Engineer: The target is holo-ACP synthase from Bradyrhizobium: MKRRGIRYLERLFTANEIDAGTNRRDAAGFFARRFAAKEACAKALGTGITGRVGWHDIDISTDGLGAPKIALSGGALRRARRLAPKDSKISAHVSFTTARGICLAIVVVEATAVSIERIS

The starting nanobody, numbered sequentially along its chain, is: QVQLVETGGGLVQPGGSLRLSCAASGFTFDPILIGWARQVPGKGLEWVSYIFLGIFPYYQDSVKGRFTISRDNAKSTVYLQMNSLKPEDTAVYYCATSNSLLAFLLGIGSWGQGTQVTVSS

Predicted starting complex, target first:
């Protein structure tokens, strides 16, 4: 990736995302999907990308089966915690679709009850 | 505020070339999305070409191989080089920017006033 291109990518993407997307045959599509997912995730949190929920607070990766995963940190995680019931588990899920050259992402952020019983 | 000014339109014969320029002011020249749409008489507004993240160009299928988008960061300017022009390329061409992909595709964002391109013998 050219030095000028890395500056644009670093503004929007985490180091893990850049490493995963660099030198891919479809680098443009890779980053477009993650950009769309970050935008959708921030909207699901009710804020959009702001000073408190930033681009780097949302990390998009894949598991061993190629399924996309979202990890929240910093301002995004703090925002999710404020919306969720106390002591709930926060999960974020993403799905992609592409039609007619348009990349769309759907993100659902959920909070689920966690048992009060101690877990050994 | 962001201001965009298009120049370079005009009348040209089929097979000819034009170079459109979009000069930007009022922001750092580092938009996530910047590019060109055109208003074709009787057909409405359609995307022509844009740059994503300053490095990934996209082209409508009908202009691939004929049009080239580029940018000059030192001049805060985006260019559309249009070669092998056809009568169906006749339109008002608009420069537009956005920092949201969805807004950009819906035509929501900062737009110039447009420049007329007419391809006629």
């Amino acid at each position: 990736m050219k030095r000028r291109g890395i500056r644009y990518l670093e503004r929007l993407f985490t180091a893990n995302e850049i490493d995963a997307g660099t030198n891919r045959r479809d680098a443009a599509g890779f980053f477009a999907r993650r950009f769309a997912a970050k935008e959708a995730c921030a909207k699901a949190l009710g804020t959009g990308i702001t000073g408190r929920v930033g681009w780097h607070d949302i990390d998009i990766s894949t598991d061993g089966l190629g399924a996309p995963k979202i990890a929240l940190s910093g301002g995004a995680l703090r925002r999710a915690r404020r919306l969720a019931p106390k002591d709930s588990k926060i999960s974020a899920h993403v799905s992609f679709t592409t039609a007619r050259g348009i990349c769309l992402a759907i993100v659902v952020v959920e909070a689920t009850a966690v048992s009060i019983e101690r877990i050994s | 505020q962001v201001q965009l000014v298009e120049t370079g339109g005009g009348l040209v014969q089929p097979g000819g070339s034009l170079r459109l320029s979009c000069a930007a002011s009022g922001f750092t020249f580092d938009p996530i999305l910047i590019g060109w749409a055109r208003q074709v008489p009787g057909k409405g507004l359609e995307w022509v070409s844009y740059i994503f993240l300053g490095i990934f160009p996209y082209y409508q299928d009908s202009v691939k191989g004929r049009f080239t988008i580029s940018r000059d960061n030192a001049k805060s300017t985006v260019y559309l080089q249009m070669n092998s022009l056809k009568p169906e390329d006749t339109a008002v061409y608009y420069c537009a920017t956005s920092n949201s992909l969805l807004a950009f595709l819906l035509g929501i964002g900062s737009w110039g006033q447009g420049t007329q391109v007419t391809v006629s013998s």

All structures, and all gains or losses in binding, are computed rather than measured.

Does the F52K, F56V mutant, altered in the binder's CDR2, improve binding?

Analyst: Neither phenylalanine has contacts to assign, since the starting design has no reliable pose, and no, predicted binding gets worse. The mutant cannot be placed reliably either, so contacts don't explain the drop. The start remains the reference.

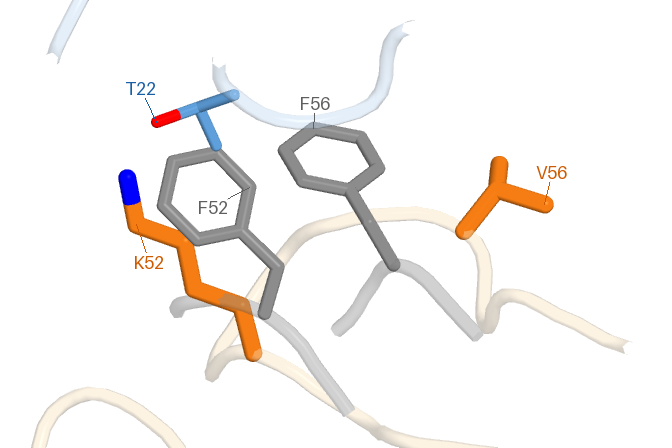
F52K and F56V near target T22, with the old binder laid onto the new pose, old side chains gray, new ones orange and target residues blue. The close-ups each come from a single predicted structure, whose polar contacts are dashed; the discussion ignores those that don't recur across predictions.

Engineer: What do F56L and the CDR3 edit F104L do to affinity?

Analyst: They raise predicted affinity, and this mutant becomes the reference. A definite pose appears, with binder L56 against target A28 and F31, while binder L104 makes no lasting contact. Either edit could be responsible.

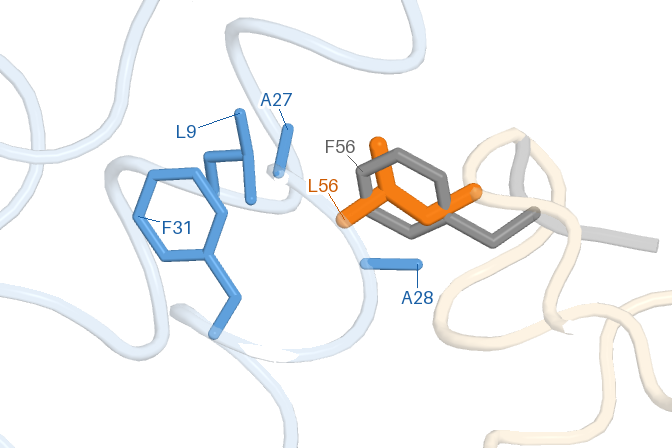
F56L with target L9, A27, A28 and F31.

Engineer: Binder L53 rests against target Y8, L12 and F13, and binder L101 against target F35, A36 and I102. Do L53I and L101A leave the target bound more firmly?

Analyst: No, less firmly in the prediction, and the pose becomes uncertain. Alanine probably leaves a hydrophobic space unfilled, and isoleucine, branching closer to the backbone, may fit less well than leucine.

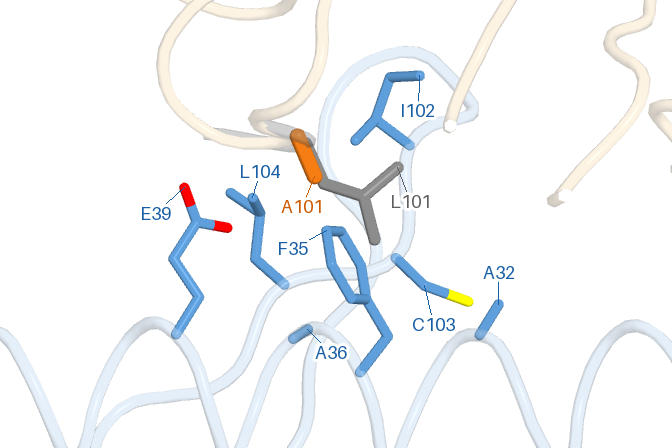
L101A with target A32, F35, A36 and I102 among its neighbours.

Engineer: Binder I32 touches target F35, binder Y58 grazes target A28, T98 and G101, and binder L101 sits as before. Is binding better after I32P, Y58M and L101F, or not?

Analyst: Far better, as modelled, and this is the new reference. P32 keeps the contact with target F35, M58 grazes target I102, and F101 lies against target A32, F35 and I102. Binder L104 also reaches target I102, while binder Y50 leaves it. The larger ring at 101 plausibly fills the space between the target's helix and strand, though no edit is isolated.

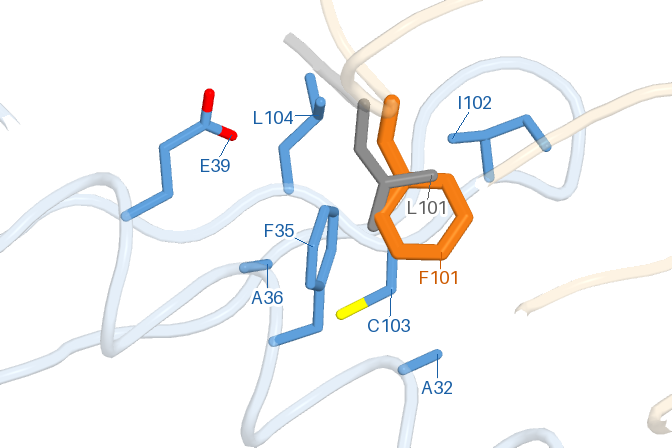
L101F amid target A32, F35, A36, I102 and C103.

Engineer: Binder L105 touches target R100, I102 and L104. I need something at least as good as the reference. Does L105V, combined with the reversal F101L, clear that bar?

Analyst: No, it is predicted to fall far short. L101 trades target A32 for A36, V105 misses target R100, and binder P32 loses target F35. Shrinking both side chains probably loosens the hydrophobic fit.

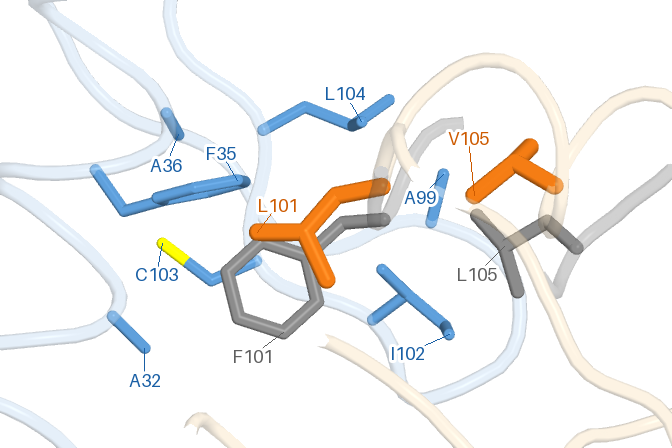
F101L and L105V with target A32, F35, A36, I102 and L104.

Engineer: Binder P32 meets target F35, binder F52 covers target F31, A32 and F35, and binder I55 meets target G5 and L9. Would P32Q, F52V and I55F make a stronger or weaker candidate?

Analyst: Much weaker, the prediction suggests, with no dependable pose. Valine cannot cover what a ring does, glutamine brings a polar group to a greasy surface, and phenylalanine may crowd position 55. Any of these could contribute.

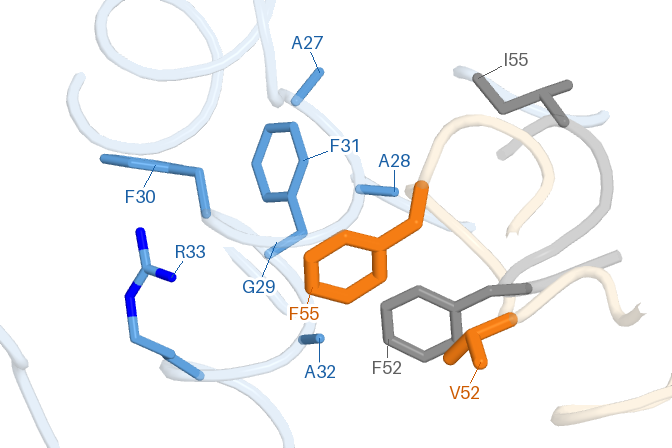
I55F and F52V near target A28, F31 and A32, with the mutant laid onto the earlier design's pose.

Engineer: Binder F52 shares target F31 with binder L56, which also touches target A28. Do F52H and L56M improve binding?

Analyst: No, they make computed binding far worse, and the placement is unresolved. Histidine keeps a ring, but a smaller, more polar one that probably suits this nonpolar patch poorly. Methionine's flexibility may add to the cost.

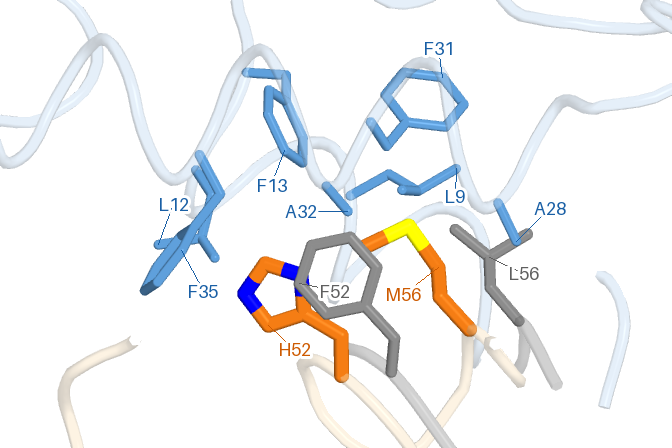
F52H and L56M with target A28, F31, A32 and F35.

Engineer: Binder L53 now nestles among target Y8, L9, L12 and F13, while binder L102 only brushes target L104. What do L53G and L102N do to affinity?

Analyst: They sharply reduce expected affinity, leaving no clear pose. Glycine removes a well-surrounded side chain and makes the loop more flexible, which seems the likelier cause, although the polar asparagine may matter too.

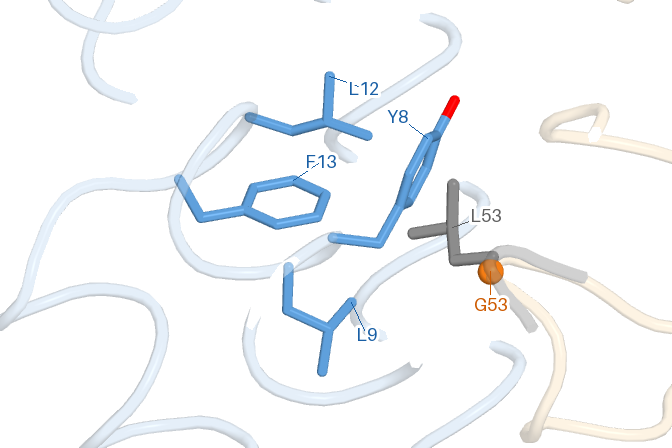
L53G with target Y8, L9, L12 and F13.

Engineer: F52K and L53M change the binder residues on target F31 and F35 and on the cluster around target L12. Is the target held more firmly?

Analyst: No, much less firmly by prediction, and no new contacts can be trusted. Burying lysine's charge among hydrophobic residues is probably costly, and methionine may not reproduce leucine's branched shape.

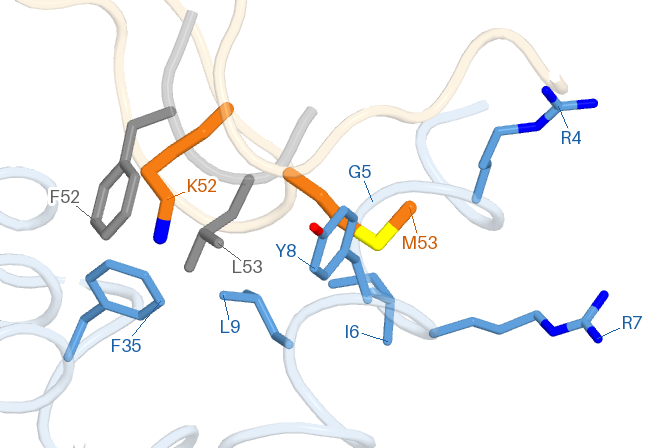
L53M and F52K near target R4, Y8, L9 and F35, with the mutant laid onto the earlier design's pose.

Engineer: Binder I55 contacts target G5 and L9, binder M58 skims target I102, and binder S100 skims target F35 and E39. Does the I55L, M58I, S100K mutant at least match the reference?

Analyst: No, its predicted binding falls far below, without a settled pose. Lysine could in principle pair with target E39, but may be too long for this spot. The altered branching at 55 and 58 could also disturb the fit.

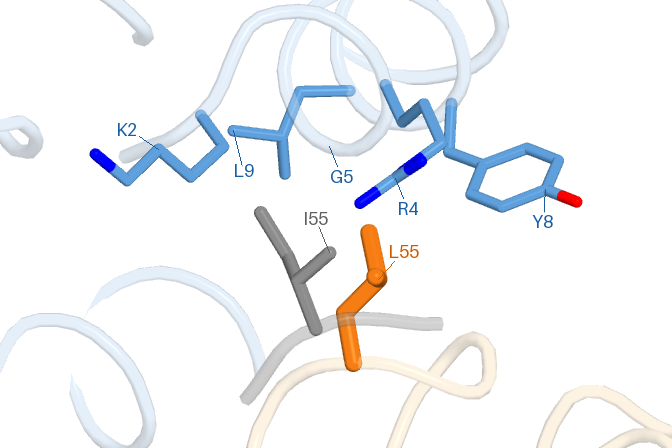
I55L with target K2, R4, G5, Y8 and L9.

Engineer: Would F52T and I55V, trimming the side chains on target F31 and L9 respectively, give a stronger or weaker candidate?

Analyst: A far weaker one, as computed, again with uncertain placement. Both edits remove hydrophobic surface, and threonine adds a hydroxyl that probably finds no partner.

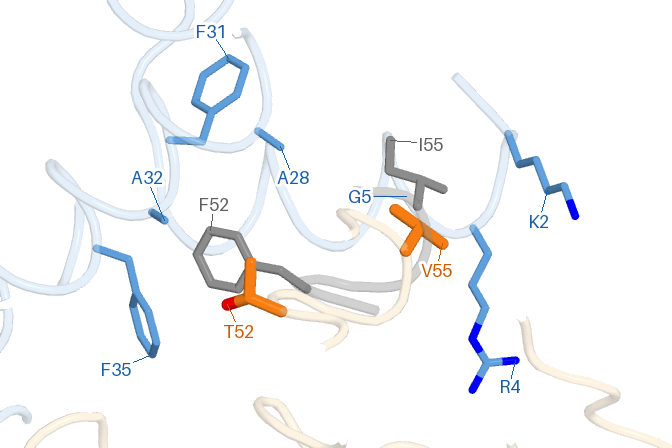
I55V and F52T with target G5, F31, A32 and F35.

Engineer: Binder L56 lies against target A28 and F31, and binder M58 hardly reaches target I102. Do L56F and M58Y, restoring the starting residues, improve binding?

Analyst: Yes, predicted binding improves, and this becomes the reference. F56 extends to target A27 as well. Y58 rests on target R100 and G101 and hydrogen-bonds to the R100 backbone, a bond that binder W47 gives up. Binder Y50 gains a hydrogen bond to the target G101 backbone, and binder S100 one to target E39. The two rings may seat the whole interface better. This also suggests that the earlier gain owed more to F104L than to F56L, although the surrounding sequence differs.

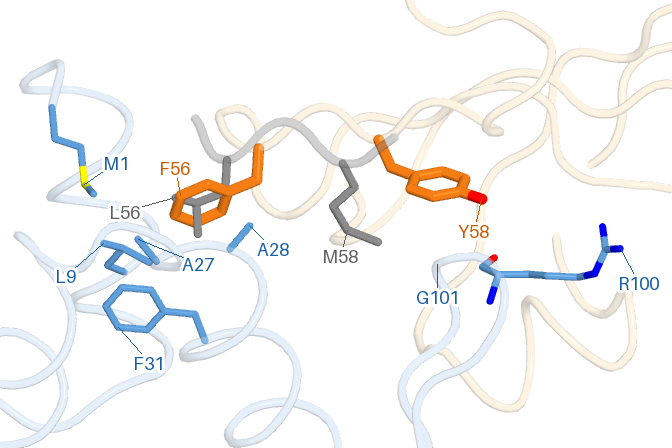
L56F and M58Y with target A27, A28, F31, R100 and G101.

Engineer: Binder Y58 holds that backbone bond, and binder L104 and L105 both touch target I102. Is binding better after Y58F, L104F and L105P, or not?

Analyst: It's far worse in the prediction. F58, lacking the hydroxyl, loses the bond and touches target A28 instead. Neither F104 nor P105 keeps a steady contact, and binder F101 also leaves target I102. Binder L102 picks up target E39 and K43, apparently too little to offset the lost hold on the target's loop and strand.

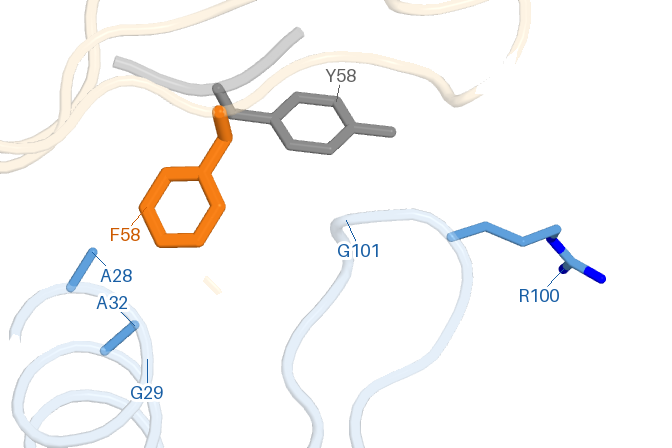
Y58F with target A28, G29, A32, R100 and G101.

Engineer: Binder F52 covers target F31, A32 and F35, binder G54 has no stable contact, and binder S100 bonds to target E39. Do F52I, G54R and S100G hold the target more firmly?

Analyst: No, less firmly as modelled. I52 only grazes target A32 and G101, and G100 loses the hydrogen bond. R54 reaches target Y8 and R4, but brings two positive charges close together. Repulsion and lost contacts probably outweigh the added ones.

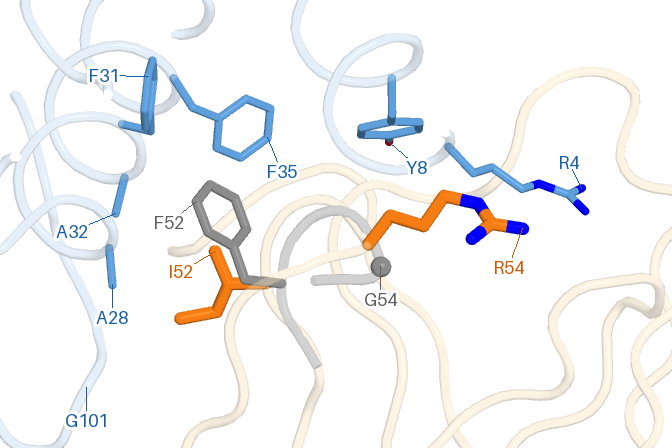
F52I and G54R with target R4, Y8, F31, A32 and F35.

Engineer: Binder F52 and F101 share target A32 and F35, and F101 also meets target I102 and C103. Is the F52Y, F101L mutant at least as good as the reference?

Analyst: No, it is expected to bind far more weakly. Y52 keeps only target A32, L101 keeps only target F35 and I102, and binder Y58 loses its backbone bond. The added hydroxyl may be hard to accommodate, while leucine probably underfills its site.

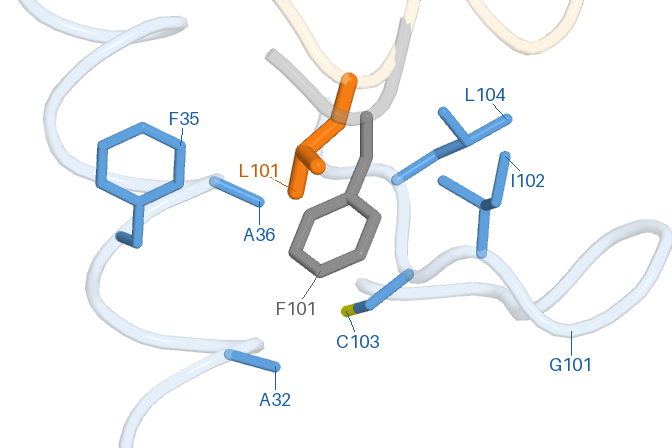
F101L with target A32, F35, I102 and C103.

Engineer: Which design comes out best overall?

Analyst: The reference reached with L56F and M58Y. It differs from the start only by I32P, L101F and F104L, and is predicted to bind far better, in a well-defined pose: QVQLVETGGGLVQPGGSLRLSCAASGFTFDPPLIGWARQVPGKGLEWVSYIFLGIFPYYQDSVKGRFTISRDNAKSTVYLQMNSLKPEDTAVYYCATSNSFLALLLGIGSWGQGTQVTVSS

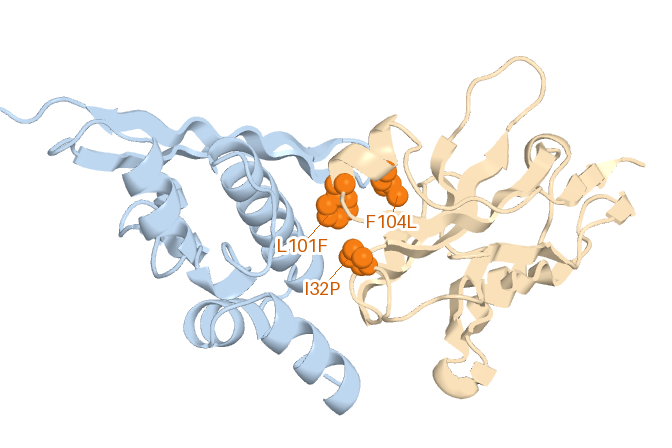
The final complex, with the target pale blue, the binder pale orange and the side chains changed by I32P, L101F and F104L as orange spheres.

Engineer: What does this target want from a binder?

Analyst: The predictions favor a closely fitted hydrophobic centre, though every mutant combines edits, so individual preferences are inferred. Phenylalanines at binder 52 and 101 cover target A32 and F35, with proline at 32 alongside. Binder L53 and I55 supply aliphatic contacts around target Y8 and L9, binder F56 covers target A27, A28 and F31, and binder L104 and L105 meet target I102.

Around that centre, they favor hydroxyl groups: binder Y50 and Y58 for the backbone of target G101 and R100, and binder S100 for target E39. They disfavor smaller or more polar residues at 52, shrinking 53, 101 or 105, and positive charge at 54 beside target R4.